User: My target is a Chlorovirus glutaredoxin, and the site is a mostly helical patch of its surface. The binder is an antibody Fv.

Target sequence: MSFKLFVRPGCPYSTKAKRELTKHGKKYISVSCKDVDDLKAKLKEHKLRIPKVLTFPRVYNGSRLIGGCDDLVKHLRK

Starting design: VH: QVQLVQSGAEVKKPGASVKVSCKAFGYTFTDYDIHWVRQAPGQGLEWVGWILPSNGKTRYAQKFQGRVTMTRDTSISTAYMELSRLRSDDTAVYYCAREHVFKLMGLDSWGQGTMVTVSS VL: DIQMTQSPSSVSASVGDRVTIACQASQYISFFLNWYQQRPGKAPQLLIYAASKLHSGVPSRFSGSGSGTDFTLTINSLQPEDFATYYCQQDLSIYWTFGGGTKLEIK

Folding the sequences together gives this model.
């Protein structure tokens, strides 16, 4: 499975999440979203459940929601 | 008191190896990644690489690939940098410094530095 | 690798002056830019992170600005303790790089 990141341009923690995945040698797809409505649309396009918390980044591993940047950092360092 | 304490100065001959230690105090060792940065006399700062204390993963600057090894011992909150096949242009002060794993805060605490002199 | 170019390489100034130091990245780094101060014979110390955020305990006369490729460190009303070398550094990449430094000398 590969990671999917739903990011907003200029978001610091979206960029940090990409850097963390690269640090750990993980492949990922980055999906740029203009706003929360665009995030919802793109999650539907990718057949992913829309989470209750709609902030950037949103990080998935396959269909599994990892969460935000802090959740990803914890996940990768288990 | 956050503190990074490094091992003492070393004098080495060309072709030898040196291993510098960096002991962490006053914080949870695995909450920060450790970077090594060197500075030749009268010169600027040069990034050597990083180690992730939680899992031991490393990344080295290209010029040091094959000559540097970074390790850690989490039981004593200590990071190590070993540089092999030393040359005279490896003469420098070697610093360890920490980077927060969650926050974007740069290198917010530095060791005092370890002078490594490589001479015939 | 992302190259970081600082200018000027040295600057002479008097106590009370306003000094501006520039840092340019060879490619887009957003705001992933830190500034360090190094006094002679001492380890570097963090001044500014994320381009513009002051590290704890850093006097408000220091400020950072810029994003993308062009960044500035400004020191308002220089004090005697500010005479040091200043380094910028990018942390966008997993391979970090420093600028060449700017030595600030007393006139």
């Amino acid at each position: 499975m590969s990671f999917k990141l739903f990011v907003r341009p200029g978001c610091p923690y979206s960029t940090k999440a990409k850097r963390e995945l690269t640090k750990h040698g993980k492949k990922y797809i980055s999906v740029s979203c203009k706003d929360v409505d665009d995030l919802k649309a793109k999650l539907k396009e990718h057949k992913l459940r829309i989470p209750k918390v709609l902030t950037f980044p949103r990080v998935y591993n396959g269909s599994r929601l990892i969460g935000g940047c802090d959740d990803l950092v914890k996940h990768l360092r288990k | 008191q956050v503190q990074l304490v490094q091992s003492g100065a070393e004098v080495k001959k060309p072709g030898a190896s040196v291993k510098v230690s960096c002991k962490a105090f006053g914080y949870t060792f695995t909450d920060y990644d450790i970077h090594w940065v060197r500075q030749a006399p009268g010169q600027g700062l040069e990034w050597v690489g990083w180690i992730l204390p939680s899992n031991g993963k490393t990344r080295y600057a290209q010029k040091f690939q094959g000559r540097v090894t970074m390790t850690r011992d989490t039981s004593i909150s200590t990071a190590y940098m070993e540089l092999s096949r030393l040359r005279s242009d490896d003469t420098a002060v070697y610093y360890c410094a920490r980077e927060h794993v969650f926050k974007l805060m740069g290198l917010d605490s530095w060791g005092q530095g370890t002078m490594v002199t490589v001479s015939s | 690798d992302i190259q970081m170019t600082q200018s000027p390489s040295s600057v002479s100034a008097s106590v009370g002056d306003r000094v501006t130091i520039a840092c340019q990245a060879s490619q887009y780094i957003s705001f992933f830019l830190n500034w360090y101060q190094q006094r002679p014979g001492k380890a570097p110390q963090l001044l500014i992170y994320a381009a513009s955020k002051l590290h704890s305990g850093v006097p408000s006369r220091f400020s950072g600005s810029g994003s993308g490729t062009d960044f500035t460190l400004t020191i308002n009303s220089l004090q005697p303790e500010d005479f040091a070398t200043y380094y910028c550094q990018q942390d966008l990449s997993i391979y970090w790089t420093f600028g060449g430094g700017t030595k600030l000398e007393i006139k």

How do the two meet?

Model: Heavy chain (HC) and light chain (LC) loops both reach the patch, which mixes basic residues such as K16, R19, K23 and R77 with nonpolar P12 and V73. Residues without a chain label belong to the target, and numbering runs sequentially along each chain, not by an antibody scheme. All structures and binding effects here are computed and would need testing in the laboratory.

User: What happens with HC E99Y and LC D91Y?

Model: HC E99 forms salt bridges with R19 and K23, and LC D91 makes a backbone hydrogen bond to R19. The mutant ranks worse than the start, which remains the working design. HC Y99 has no stable contact, and LC Y91 only grazes R19. Losing charge pairing on this basic surface is a plausible cause, though the edits are not separated.

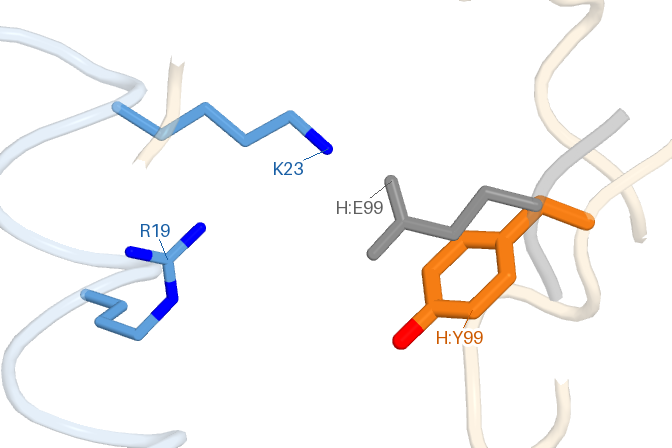
HC E99Y near target R19 and K23, with the old side chain gray, the new one orange and target residues blue. The close-ups each come from a single predicted structure, whose polar contacts are dashed; a bond that most other predictions lack is treated as absent in the text.

User: How about HC L52I with LC H55Q/S93G?

Model: HC L52 rests against H24, LC S93 brushes R19, and LC H55 has no lasting contact. The combination is predicted to be neutral and is not kept. HC I52 lies against K23 and R77, neither new LC residue engages the target, and LC I94 loses K23. The gains and losses may cancel.

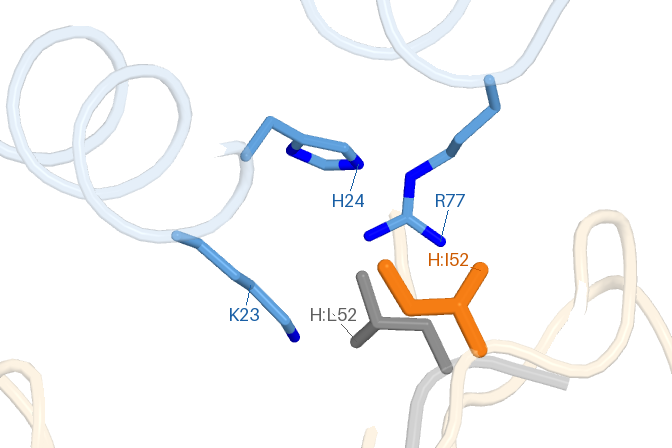
HC L52I beside target K23, H24 and R77.

User: And HC L104W with LC L92D?

Model: HC L104, in CDR-H3, sits against P12 and K16, while LC L92 skims T15 and R19. Computed binding goes down sharply. No reliable pose emerges, so contacts cannot explain it, although an oversized tryptophan or a poorly solvated aspartate could be responsible.

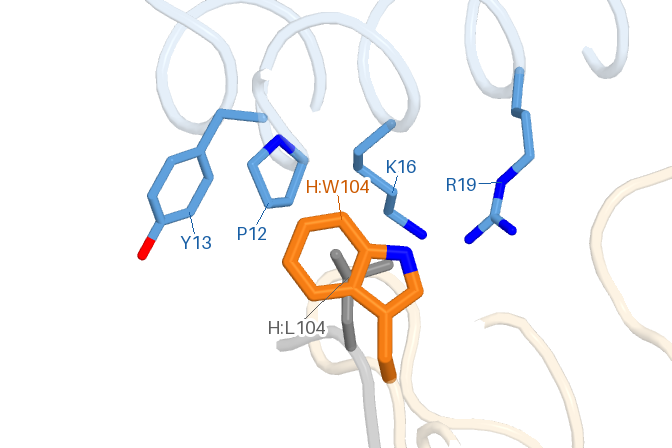
HC L104W with target P12, Y13, K16 and R19.

User: What do HC K103G and LC I94L do?

Model: HC K103 has no consistent partner, and LC I94 contacts T22 and K23. This mutant ranks better and becomes the working design. HC G103 makes backbone hydrogen bonds to K16 and D70, and LC L94 reaches R19 as well as T22 and K23. Removing the lysine may let CDR-H3 approach a positive surface, and leucine may fit better, but neither edit can claim the credit alone.

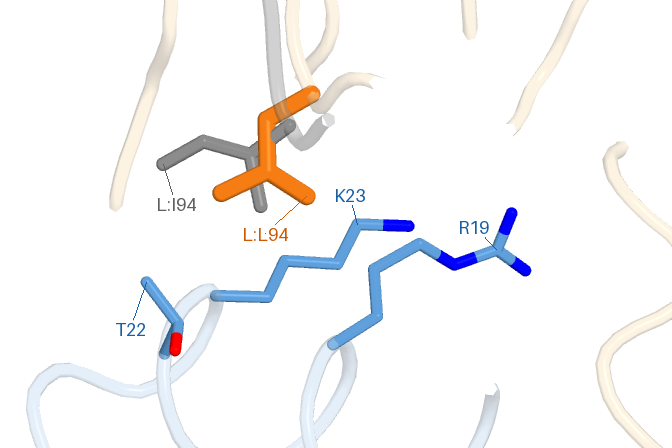
LC I94L beside target R19, T22 and K23.

User: What about HC S54R/V101A with LC W96L?

Model: HC S54 now touches R77. HC V101 nestles against V73 and R77 and makes a backbone hydrogen bond to K16, while LC W96 has no stable target contact. The mutant is expected to be a much weaker binder. All three new residues make only glancing contacts. Shrinking the valine probably removes useful packing, and losing the tryptophan could disturb support for the loops.

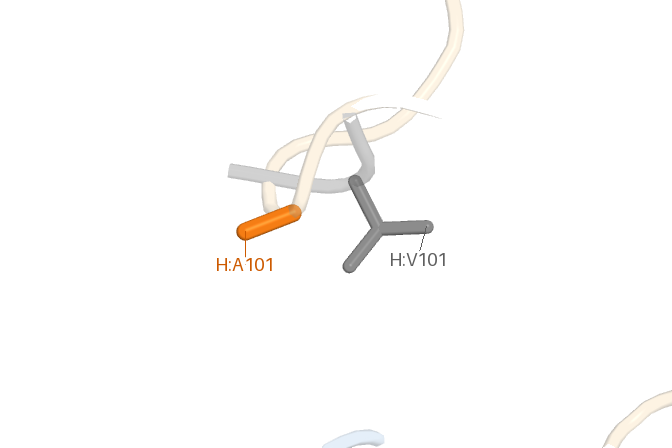
HC V101A, with the earlier binder superimposed on the new pose.

User: How does HC L52Y with LC D91E fare?

Model: HC L52 lies against K23 and H24, and LC D91 has its backbone bond to R19. The pair is predicted to be strongly deleterious. The modelled pose is too uncertain to read, so crowding by the larger tyrosine is only a guess.

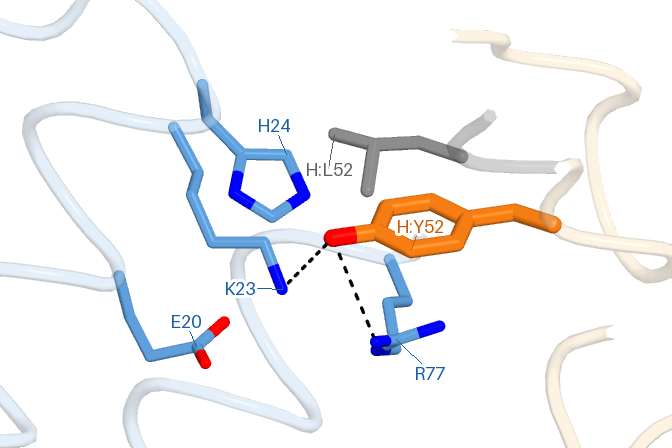
HC L52Y with target E20, K23, H24 and R77.

User: And HC T30Q with LC F31V?

Model: HC T30 just reaches R77, and LC F31 covers P12. Computed binding is about unchanged, and the working design stays. HC Q30 remains peripheral and LC V31 still meets P12, suggesting that this nonpolar contact does not require an aromatic ring.

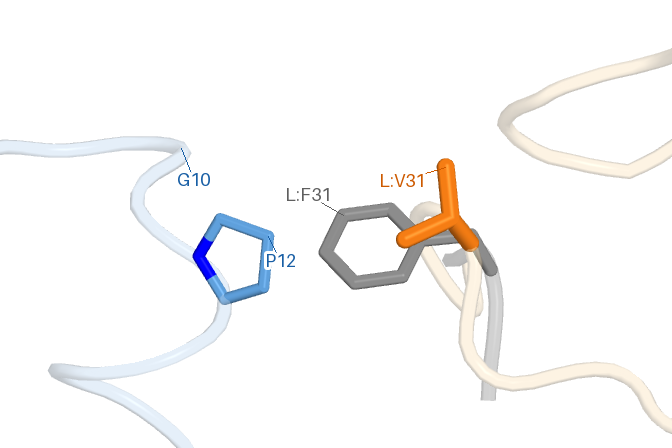
LC F31V near target G10 and P12.

User: What does HC D31K/F102R do?

Model: HC D31 lightly touches K74 and R77, while HC F102 presses against D70 and V73. These edits are expected to reduce affinity greatly. There is no dependable pose to inspect, but both add positive charge near K74 and R77, making repulsion a reasonable suspicion.

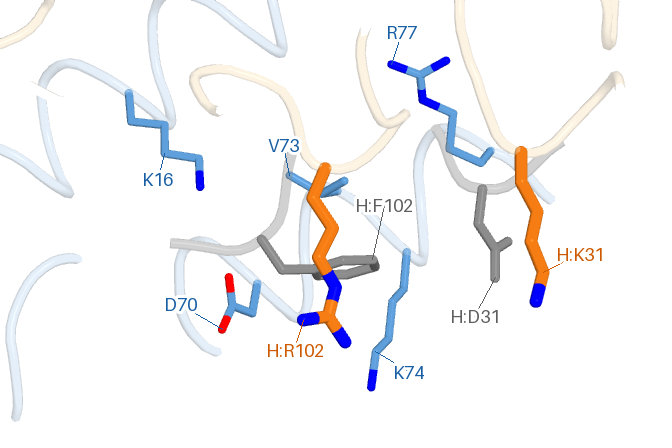
HC D31K/F102R with target K16, D70, V73, K74 and R77.

User: What about HC F102Y with LC F32H?

Model: The HC phenylalanine contacts D70 and V73, and the LC one contacts T15. The mutant ranks worse. HC Y102 adds K74 and LC H32 adds P12, though HC S54 loses R77. The contacts do not readily explain the decline; perhaps more polar rings are costlier to bury here.

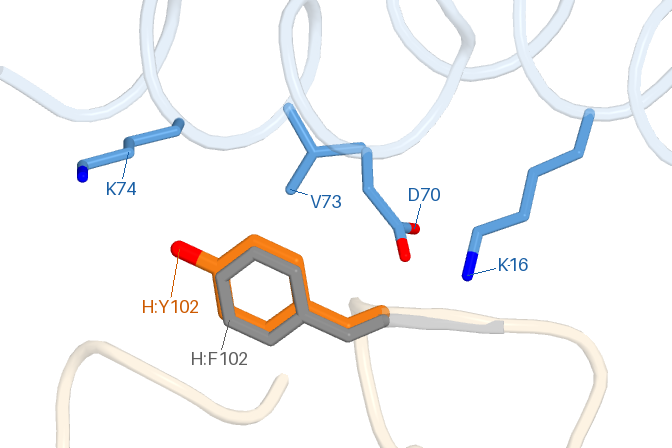
HC F102Y beside target K16, D70, V73 and K74.

User: How do HC N55S and LC L94H compare with the working design?

Model: HC N55 grazes H24, and LC L94 spans R19, T22 and K23. Computed binding drops steeply. HC S55 has no steady partner, LC H94 misses K23, and the contacts of HC S54 with R77 and HC K57 with H24 disappear. Histidine may suit the aliphatic stem of K23 poorly, or the serine may unsettle CDR-H2.

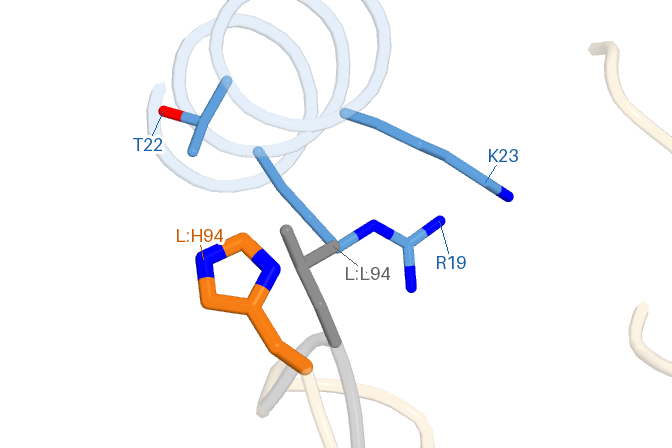
LC L94H with target R19, T22 and K23.

User: And HC L52I with LC F31L?

Model: HC L52 contacts K23 and H24, and LC F31 contacts P12. The mutant is expected to be a stronger binder, so both edits enter the working design. The new residues keep the same partners, while HC D33 is no longer close to the similarly charged E20. Subtler fit or reduced repulsion may help. HC L52I also appears in the earlier neutral combination, so its own contribution is unclear.

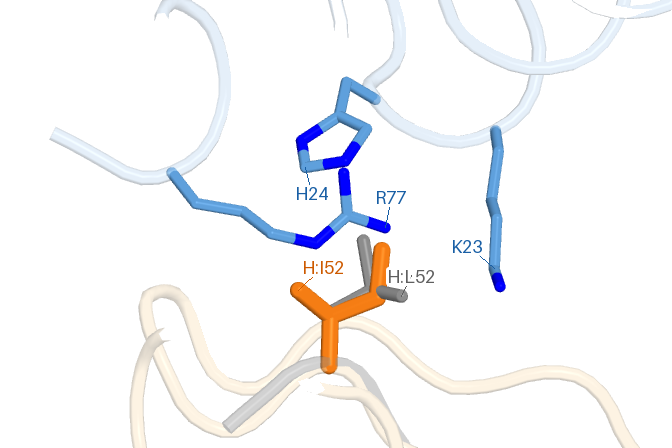
HC L52I near target K23, H24 and R77.

User: What happens with HC K57R and LC D91W/L92I?

Model: HC K57 leans on H24, LC D91 makes its backbone bond to R19, and LC L92 brushes T15 and R19. Computed binding goes up, and all three edits are carried forward. HC R57 keeps H24 and hydrogen bonds to the K23 backbone. LC W91 retains the backbone bond while lying against K16 and R19, and LC I92 adds its own backbone bond to R19. A broad ring suits long basic side chains, so packing and hydrogen bonding may both contribute.

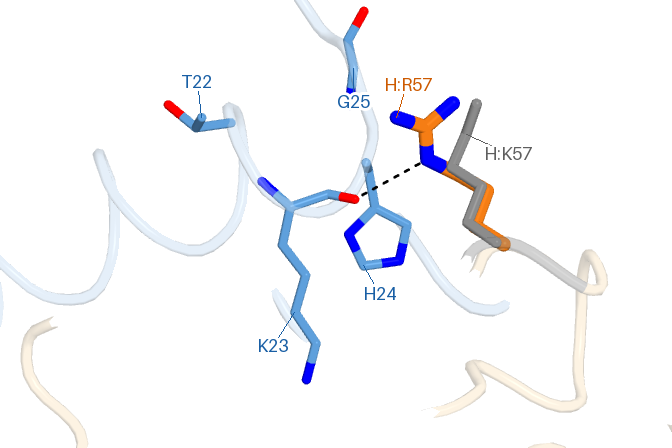
HC K57R with target T22, K23, H24 and G25.

User: How about HC S54R/F102H?

Model: HC S54 touches R77, and HC F102 now covers D70, V73 and K74. The pair is predicted to be deleterious. HC R54 contacts R77 and K78 and hydrogen bonds to their backbones, while HC H102 loses D70. The new bonds may not repay a less hydrophobic ring or extra positive charge beside the basic C terminus.

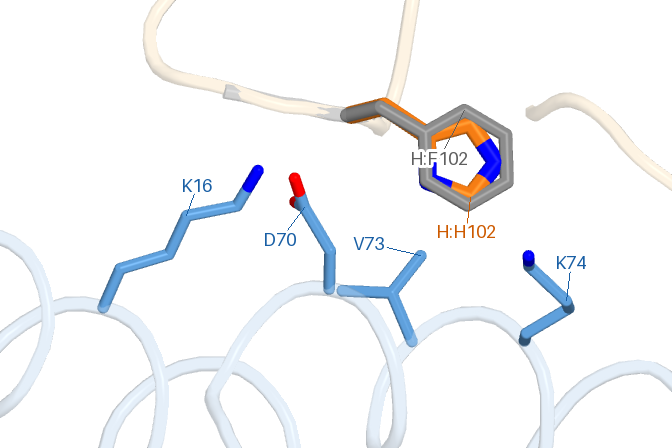
HC F102H beside target K16, D70, V73 and K74.

User: What do HC R57K/G103K and LC W91D do?

Model: HC R57 engages H24 and the K23 backbone, HC G103 bonds to K16 and D70, and LC W91 covers K16 and R19. Restoring these starting residues ranks far worse. HC K57 keeps only H24, HC K103 merely grazes Y13, and LC D91 retains just its backbone bond. The lost bonds and packing apparently outweigh a regained salt bridge between HC E99 and R19.

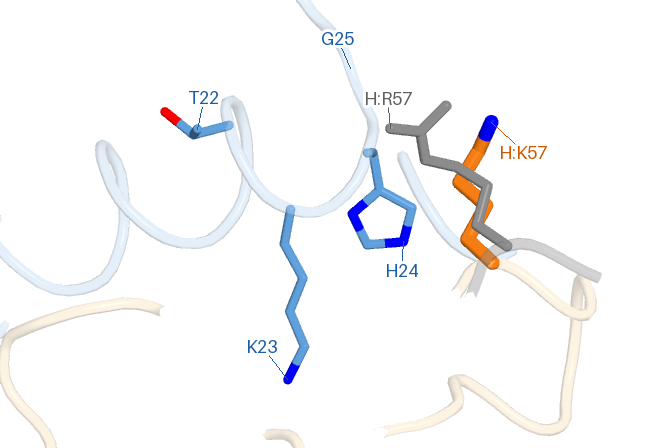
HC R57K near target T22, K23, H24 and G25.

User: And HC R57K with LC L31F/L94I?

Model: HC R57 holds K23 and H24, LC L31 meets P12, and LC L94 spans R19, T22 and K23. This set is expected to reduce affinity. LC F31 keeps P12, but HC K57 lacks the bond to K23, LC I94 reaches only K23, and LC I92 loses its bond to R19. A looser hold on that helix is the likely cause.

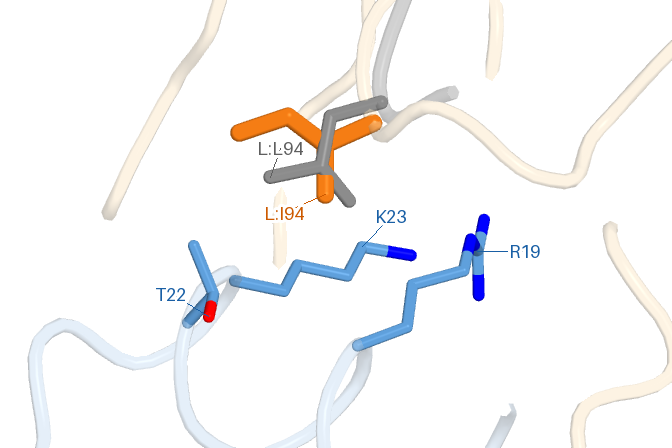
LC L94I with target R19, T22 and K23.

User: What about HC G103H with LC L31V?

Model: HC G103 makes backbone bonds to K16 and D70, and LC L31 rests on P12. The mutant ranks about the same and is not adopted. HC H103 keeps the backbone bond to D70 and trades the K16 bond for another to D70, while LC V31 still touches P12. The exchange seems even, so glycine does not appear essential.

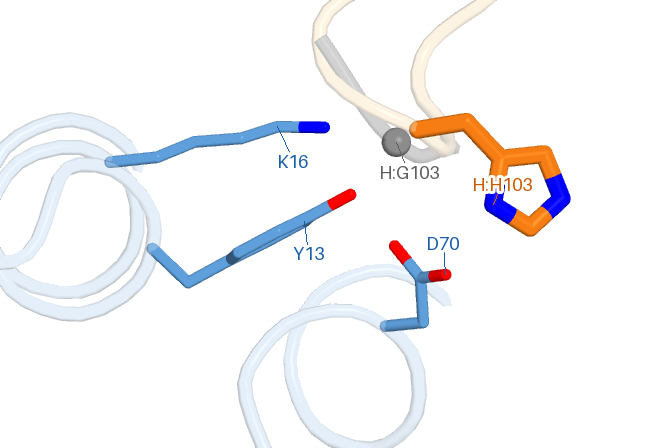
HC G103H beside target Y13, K16 and D70.

User: How does HC S54W/R57S with LC W91E fare?

Model: HC S54 contacts R77, HC R57 engages K23 and H24, and LC W91 lies on K16 and R19. The mutant is expected to be a far weaker binder. HC W54 reaches R77 and K78, but HC S57 disengages. LC E91 swaps packing for a salt bridge with R19, and LC I92 loses its backbone bond. The added charge pair seems unable to offset these losses.

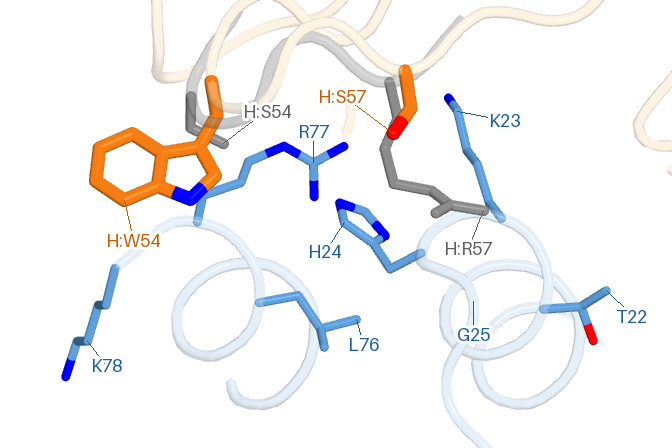
HC S54W/R57S with target residues including K23, H24, R77 and K78.

User: Which design is best overall?

Model: It is the working design carrying HC L52I/K57R/K103G and LC F31L/D91W/L92I/I94L. It ranks far better than the start, and its interface is predicted with confidence.

Final design: VH: QVQLVQSGAEVKKPGASVKVSCKAFGYTFTDYDIHWVRQAPGQGLEWVGWIIPSNGRTRYAQKFQGRVTMTRDTSISTAYMELSRLRSDDTAVYYCAREHVFGLMGLDSWGQGTMVTVSS VL: DIQMTQSPSSVSASVGDRVTIACQASQYISLFLNWYQQRPGKAPQLLIYAASKLHSGVPSRFSGSGSGTDFTLTINSLQPEDFATYYCQQWISLYWTFGGGTKLEIK

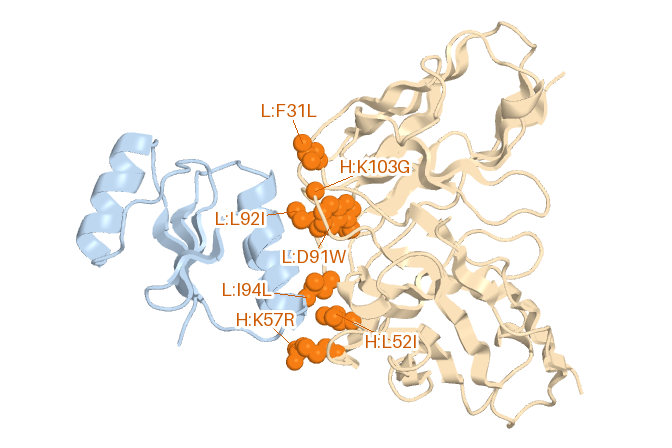
The whole final complex, with the target pale blue, the binder pale orange and side chains that differ from the start as orange spheres.

User: What does this target want from a binder?

Model: The predictions favor meeting its basic residues with both charge and packing. Acidic HC D33 pairs with K23 and R77, and HC E99 with K23. Aromatic HC W50 and LC W91, with aliphatic HC I52 and LC L94, cover the helix from K16 to H24. HC R57 bonds to that helix's backbone, and LC W91 and LC I92 make backbone bonds to R19.

In CDR-H3, they favor hydrophobic HC V101 and HC F102 over V73, HC L104 against Y13 and K16, and glycine or histidine at HC 103 for a backbone bond to D70. Near P12 and T15, a modest aliphatic residue at LC 31 and phenylalanine at LC 32 fit well.

They disfavor positive charge near K74 and R77, polar replacements at HC 102 or LC 94, bulky rings at HC 52 or HC 104, shrinking HC V101, removing the HC E99 charge, and trading LC W91 for an acid. Because every mutant combines edits, each preference at a single position remains an inference.